User: The target is His-Xaa-Ser system protein HxsD from Elusimicrobiota bacterium.

Target sequence: MKFKSKADTSVYSLEALKLASYILDEWQFKISTFGEIEVDGENPEKGFKELLNEALNQQCRIDLASKNSKIANIIITKAVLSALGEKEANK

Starting antibody Fv, with heavy (HC) and light (LC) chains each numbered sequentially: VH: EVQLVESGGGLVQPGGSLRLSCAASGFTFSSYPMSWVRQAPGKGLEWVSVILSSGSTYYADSVKGRFTISRHNSKNTLYLQMNSLRAEDTAVYYCARGNKKFDVWGQGTTVTVSS VL: DIVMTQSPSFLSASVGDRVTITCRASQGIDDIYLAWYQQKPGKAPKLLIYAASYLQSGVPSRFSGSGSGTEFTLTISSLQPEDFATYYCQQNSSFDSITFGQGTKLEIK

Modelled complex:
């Protein structure tokens, strides 16, 4: 089943949306450069909401890295490694 | 340690049937999509089928209607039922974890379809 | 289905060389679903790169990926003896459209 919507790219960068879409294995996403999003899978509207939620986490990481590199890099690196490590926890 | 171990390969005549199994360990099997990927002798990789954690299934056009992917989550086991086998189905069949990328692979089991 | 065409199909190189392998898609694809695999004879493939440019855990940093749209590259910055293998790109444009390149065999010169 498919659901189409648009994300506000002033809130969610394209990078954050792409990283979030990879984390959410249960849906297939298409993401245009203008924030148009197509979600395919079961409960695709839920998939869209989950994508935006995860993209907020990714956007926070990106924003902190761009504005404060010392302390923010340490915090963001630990958070990103934890988020990426979820799929690697079985290693 | 994360592991996938395939079994059930063998020699089958055209038109025959075979069921492959893949035993998974070292991870929460029910939380991952699982795929079959095959490789004909001397050839490249070809994706065959996926079953999502939701239970939804998808197939390559070359096997639609003949192959059925399934999983038994309490046994940590993935299956591939192959019917109406053809010579072109001859390959090593890999069990792989994933649907967007395949980050864990088994060793493969060989299916030979020959008269 | 999206056809993935790798070039070159065969490559001979020396230890220490920089090697670039190209994967071209028959139509534009989202780079997020582009992956690279290494396969040695008699072994299962091993994931190297996902999302076009992200290094899989445990893969040496001499491997890198780049590209977007219809053209993607895998680069090995300084070949090691263990890098001689066949390399495949892979795309995923939908749940039922997952295709691999035909492979690039990298051999020792």

Model: Every structure and binding effect here is a computed prediction, not a measurement.

User: What happens to binding with HC serine 54 to alanine plus LC tyrosine 33 to aspartate?

Model: It is predicted to stay put, so neither swap is kept. LC Tyr33 hydrogen-bonds to the target's Phe29 backbone, whereas Asp33 only grazes target Gln28, which loses a hydrogen bond with LC Asn92. HC position 54 stays marginal, but HC Ser53, Ser56 and Asn99 gain hydrogen bonds to the target that may compensate.

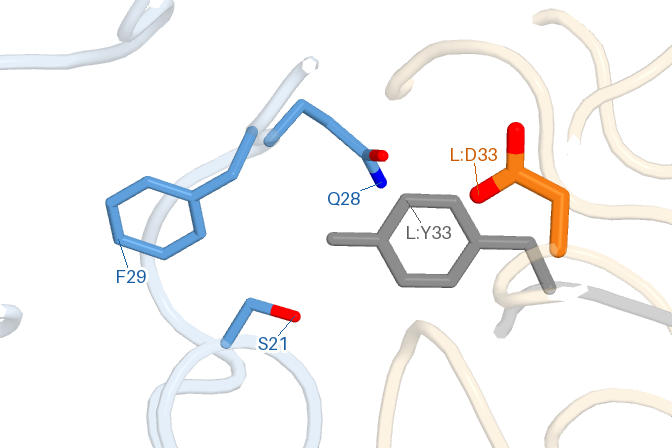
LC tyrosine 33 (gray) to aspartate (orange), with target Ser21, Gln28 and Phe29 (blue). In every panel, a dashed line is a polar contact in that particular model; the text goes by what most predictions agree on, which may be fewer bonds.

User: Does HC lysine 100 to leucine plus LC tyrosine 50 to phenylalanine give tighter binding than the parent sequence?

Model: No, predicted binding is weaker. HC Lys100 hydrogen-bonds to the target backbone at Ser21, Leu24 and Trp27, while LC framework Tyr50 rests against target Tyr22. The mutant cannot be placed reliably. Leucine's side chain cannot form those bonds, though the swaps are not separated here.

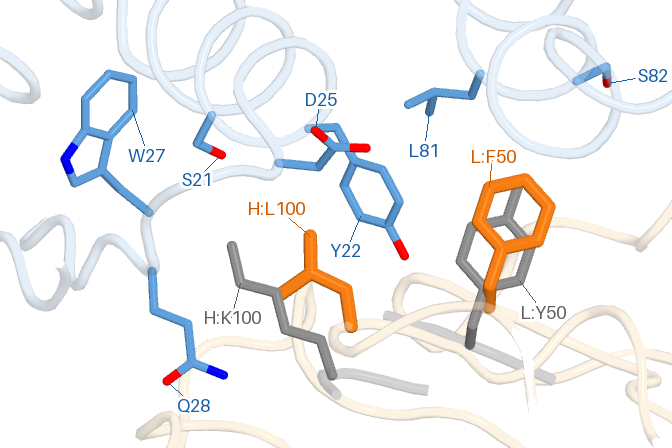
HC lysine 100 to leucine and LC tyrosine 50 to phenylalanine, with target Ser21, Tyr22 and Trp27.

User: What follows from LC tyrosine 33 to aspartate alone?

Model: Decline, as predicted. The arrangement that bonds this CDR-L1 tyrosine to target Phe29 gives way to an uncertain one. That suggests HC Ala54 offsets the aspartate when they are paired, though its own faint contact does not explain how.

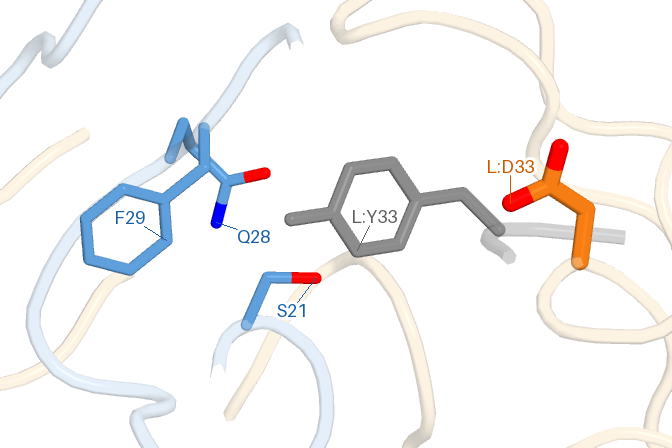
LC tyrosine 33 to aspartate, with target Ser21, Gln28 and Phe29.

User: What happens to binding with LC serine 93 to tryptophan?

Model: It is expected to hold steady. In CDR-L3, Ser93 skims target Gln28 and Lys30. Trp93 lies against Lys30 and makes a backbone hydrogen bond to Gln28, while CDR-H2 gains contacts with target Glu26. The extra contact brings no evident benefit, and serine stays.

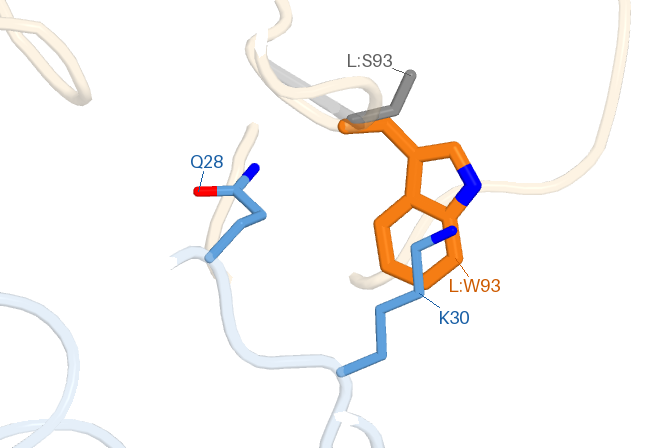
LC serine 93 to tryptophan, with target Gln28 and Lys30.

User: Does HC lysine 100 to threonine with LC serine 93 to glutamine tighten binding?

Model: No, modelled binding is looser, and the mutant finds no dependable position. Threonine can hydrogen-bond, but it is uncharged and probably too short to reach the target backbone as lysine does. LC Ser93 has little contact to lose, although glutamine could contribute.

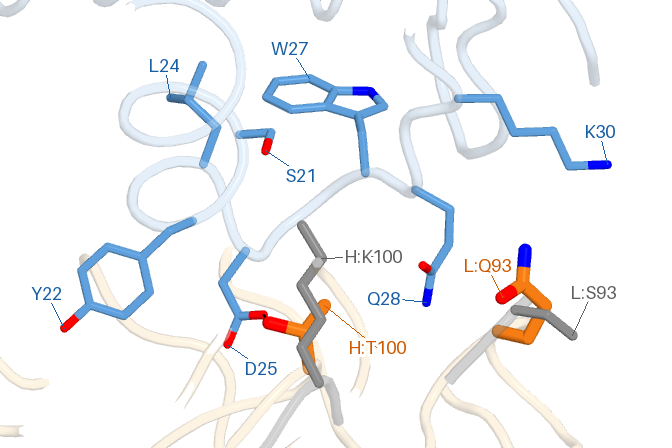
HC lysine 100 to threonine and LC serine 93 to glutamine, with target Ser21, Trp27 and Lys30.

User: Give me a verdict on the effect of LC phenylalanine 95 to isoleucine.

Model: None, by prediction. Phe95 in CDR-L3 sits against target Trp27, Gln28 and Asp40. Isoleucine gives up Trp27, and LC Tyr54 leaves target Leu19. A smaller hydrophobic side chain seems sufficient, but the parent sequence stands.

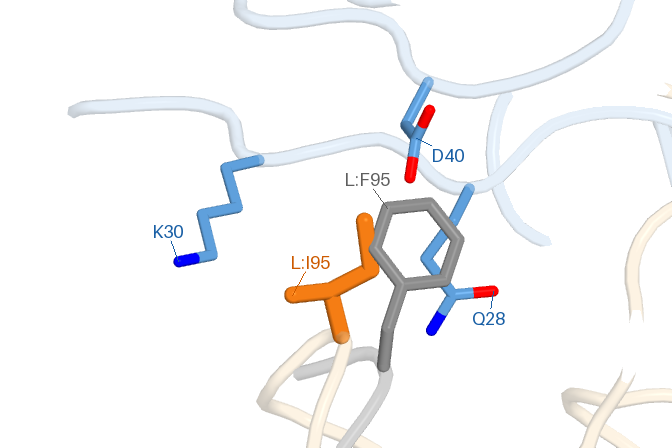
LC phenylalanine 95 to isoleucine, old binder overlaid on the new pose, with target Gln28 and Asp40.

User: What does HC lysine 100 to tyrosine do to binding?

Model: It is predicted to go down. Lysine's bonds to the target backbone give way to no trustworthy arrangement. This swap isolates the CDR-H3 position, and suggests that a slender chain with a charged amine suits those backbone carbonyls better than a bulky ring.

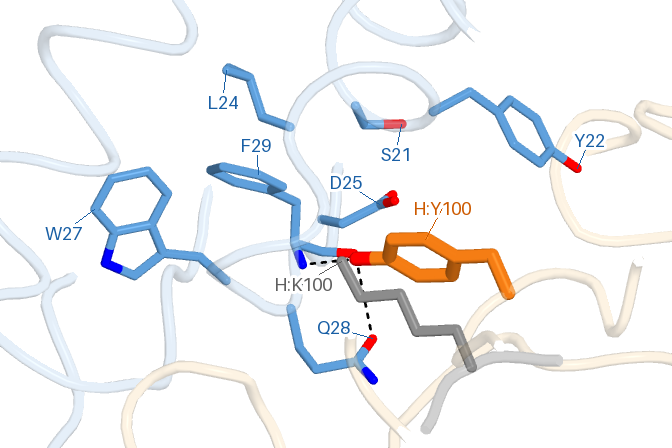
HC lysine 100 to tyrosine, with target Ser21, Leu24 and Trp27.

User: Does the mutant with LC tyrosine 50 to leucine and LC serine 94 to alanine bind more tightly?

Model: Yes, it is predicted to, and it becomes the parent sequence. Leu50 keeps the contact with target Tyr22, and Ala94, like serine, only brushes target Gln28. The antibody shifts, adding backbone hydrogen bonds from HC Ser53 to target Glu26 and from HC Asn99 and Lys100 to target Asp25. The smaller leucine may allow closer seating, but neither swap can take sole credit.

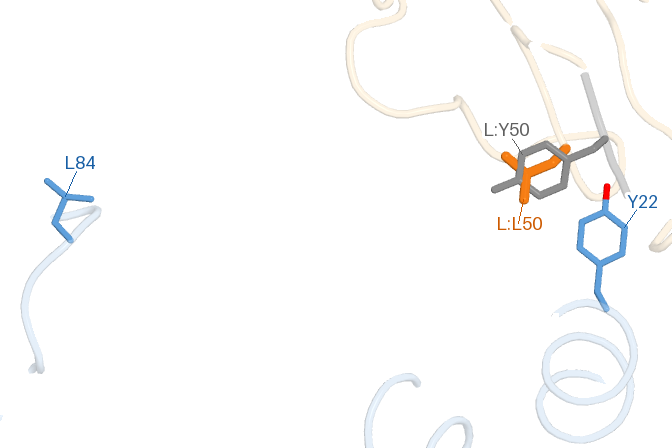
LC tyrosine 50 to leucine, with target Tyr22 and Leu84.

User: Sum up HC glycine 98 to tyrosine.

Model: Decline is the prediction. Gly98 in CDR-H3 just reaches target Asp25, and with tyrosine the complex is uncertain. A large ring may crowd the loop carrying HC Lys100, or the loop may need glycine's flexibility.

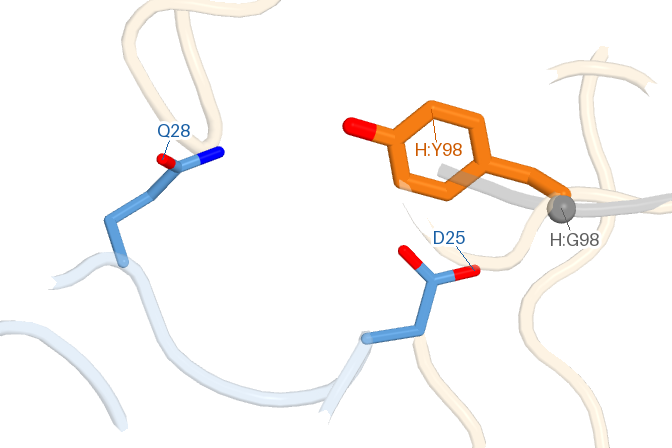
HC glycine 98 to tyrosine, overlaid on the earlier pose, with target Asp25 and Gln28.

User: What happens with LC tyrosine 33 to leucine plus LC serine 93 to glutamine?

Model: Predicted binding stays about level, and neither is kept. In this parent sequence, Tyr33 leans on target Tyr22 and bonds to the Phe29 backbone, while Leu33 hardly meets Tyr22. Position 93 remains at the fringe of target Gln28. The tyrosine's hydrogen bond therefore looks dispensable here.

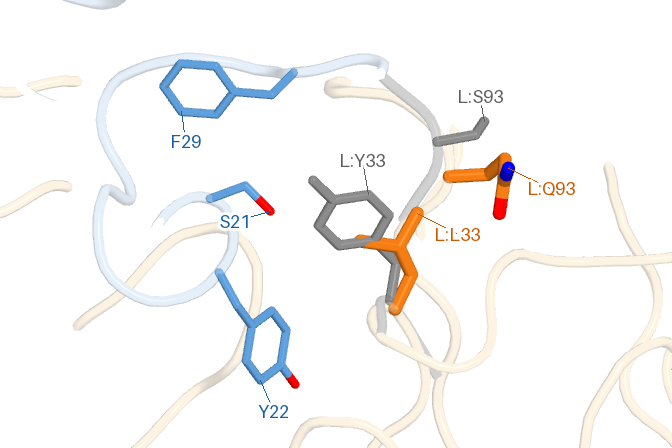
LC tyrosine 33 to leucine and serine 93 to glutamine, with target Tyr22 and Phe29.

User: Is binding tighter with HC tyrosine 58 to leucine and LC aspartate 30 to lysine?

Model: No, it is computed to be weaker. LC Asp30 in CDR-L1 forms a salt bridge with target Lys18, whereas Lys30 makes no lasting contact. LC Phe95 also leaves target Asp40. HC position 58 has no stable contact either way, so charge reversal is the likelier cause, though it is not isolated.

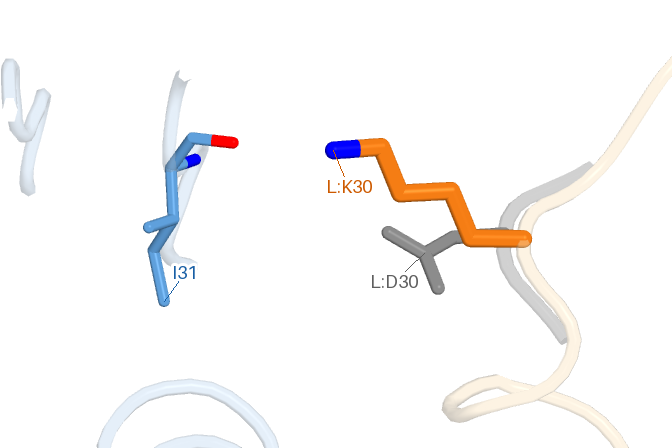
LC aspartate 30 to lysine, old binder overlaid on the new pose, with target Ile31.

User: What is the consequence of LC asparagine 92 to aspartate?

Model: Decline, as modelled. Asn92 in CDR-L3 lightly touches target Tyr22 and Gln28, while Asp92 presses on Tyr22 in a shifted complex. HC Ser54 and Tyr58 gain contacts, but HC Ser53 loses its bonds to target Glu26 and HC Lys101 its salt bridge to target Asp25. Added negative charge may be unwelcome near this acidic loop.

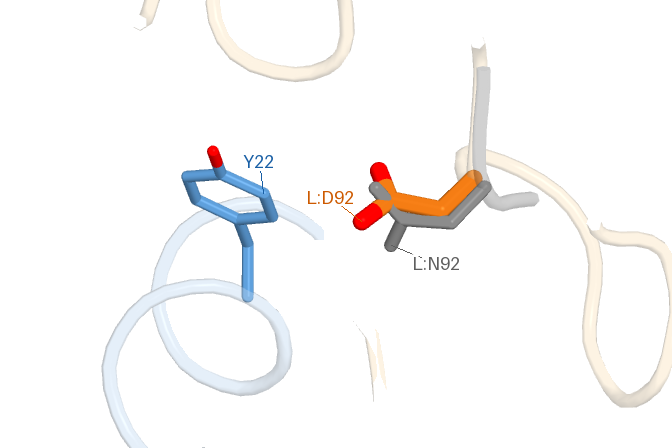
LC asparagine 92 to aspartate, old binder overlaid on the new pose, with target Tyr22.

User: How does binding respond to HC lysine 101 to leucine plus LC tyrosine 33 to phenylalanine?

Model: It is predicted to fall sharply, with no reliable placement. HC Lys101 in CDR-H3 lies along target Tyr22, bonds to its backbone and pairs with target Asp25. Leucine lacks the amine for those polar contacts, and phenylalanine lacks the hydroxyl that bonds to target Phe29. Either loss could matter.

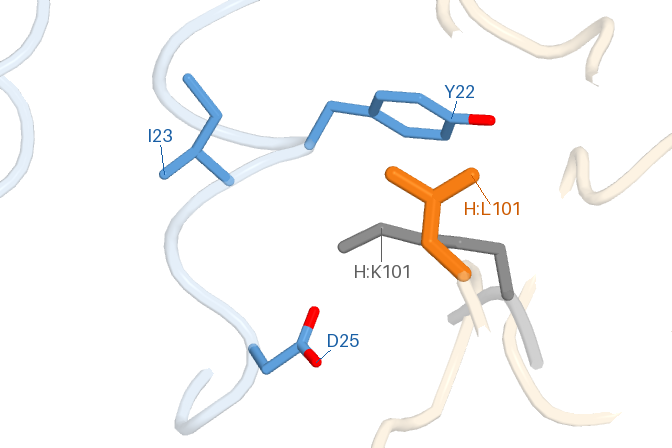
HC lysine 101 to leucine, with target Tyr22, Ile23 and Asp25.

User: Does HC lysine 101 to isoleucine alone give tighter binding?

Model: No, predicted binding is far weaker, and the complex is again unresolved. Replacing this lysine is damaging even with LC Tyr33 intact. Hydrophobic bulk apparently cannot replace its bonds to target Asp25 and the Tyr22 backbone.

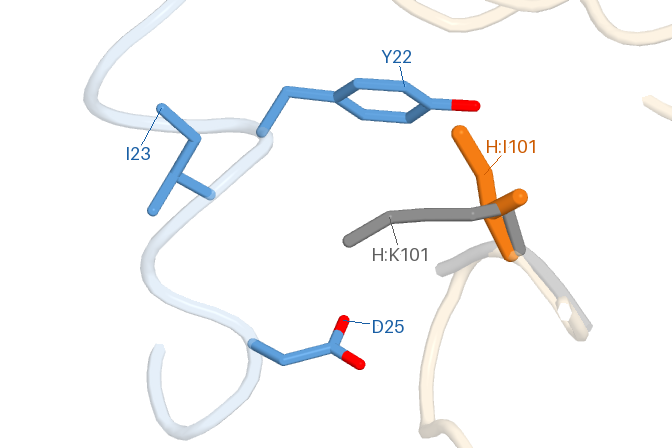
HC lysine 101 to isoleucine, overlaid on the earlier pose, with target Tyr22 and Asp25.

User: Describe the effect of LC tyrosine 33 to isoleucine.

Model: Improvement, predicted to be large, making this the parent sequence. Ile33 gives up the bond to target Phe29 and nestles against Lys18, Leu19 and Tyr22 on the target helix. As the antibody moves, HC Ser54, Ser56 and Tyr58 engage target Gly41, Asp40 and Gln28, respectively. HC Ser53 loses its bonds to target Glu26, and LC Asp30 its salt bridge. Leucine, tried alongside LC Gln93, gives no such gain, so isoleucine's branching near the backbone may matter.

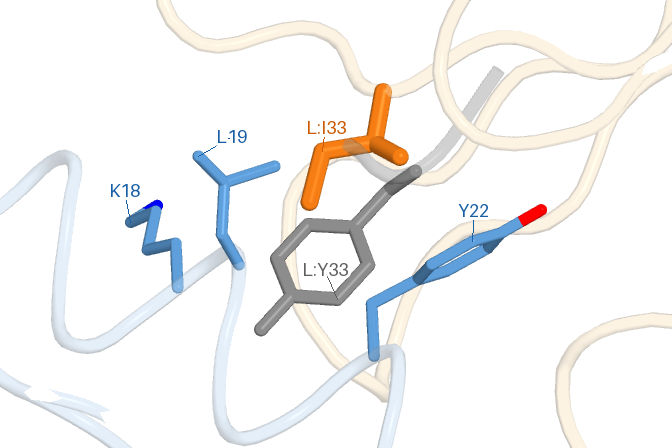
LC tyrosine 33 to isoleucine, old binder overlaid on the new pose, with target Lys18, Leu19 and Tyr22.

User: What happens to binding with LC leucine 50 to tryptophan?

Model: It is expected to drop steeply, so leucine stays. Leu50 meets target Tyr22, and Trp50 also reaches Leu19. The antibody shifts, giving LC Ile32 and Phe95 new contacts but undoing those just gained by HC Ser54, Ser56 and Tyr58. The large ring may tilt CDR-H2 away.

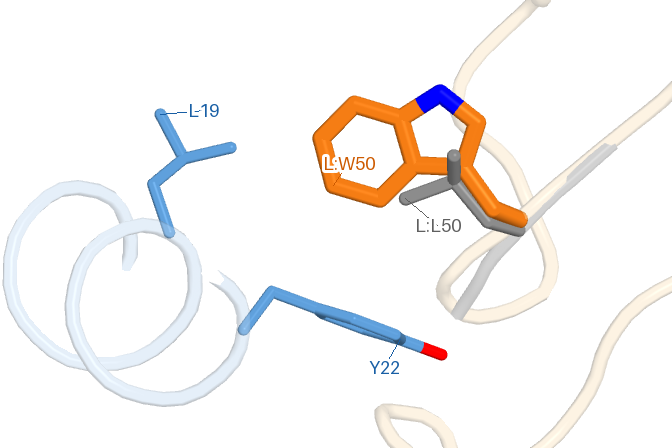
LC leucine 50 to tryptophan, old binder overlaid on the new pose, with target Leu19 and Tyr22.

User: Which design is best overall?

Model: It carries LC tyrosine 33 to isoleucine, tyrosine 50 to leucine and serine 94 to alanine. Its predicted binding is far better than the starting design's, with moderate confidence in the interface.

Final sequence: VH: EVQLVESGGGLVQPGGSLRLSCAASGFTFSSYPMSWVRQAPGKGLEWVSVILSSGSTYYADSVKGRFTISRHNSKNTLYLQMNSLRAEDTAVYYCARGNKKFDVWGQGTTVTVSS VL: DIVMTQSPSFLSASVGDRVTITCRASQGIDDIILAWYQQKPGKAPKLLILAASYLQSGVPSRFSGSGSGTEFTLTISSLQPEDFATYYCQQNSAFDSITFGQGTKLEIK

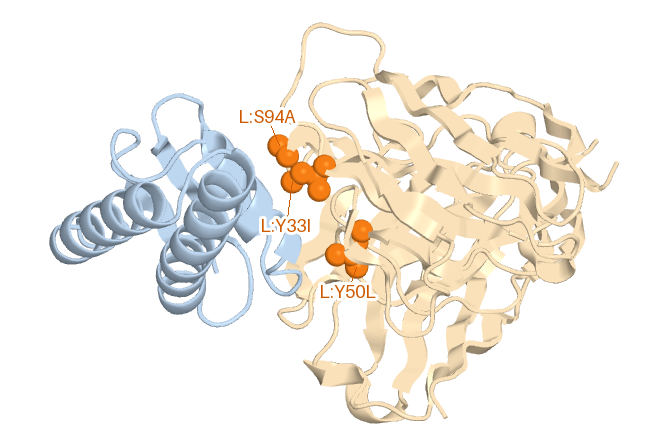
The final complex, with target pale blue, binder pale orange and changed side chains as orange spheres.

User: What does this target want from a binder?

Model: The predictions favor lysines at HC 100 and 101, bonding to the target backbone between Ser21 and Trp27 and pairing with Asp25, supported by HC Asn99. Against the target helix around Tyr22, they favor medium-sized aliphatic side chains, specifically LC Ile33 with Leu50. At the edges, LC Asp31 pairs with target Lys18, and the hydroxyls of HC Ser56 and Tyr58 bond to target Asp40, though no swap isolates these contacts. LC 93 and 95 appear more tolerant.

They disfavor uncharged replacements for either lysine, tyrosine at HC 98, tryptophan at LC 50, a lone swap to aspartate at LC 33 or 92, and probably positive charge at LC 30.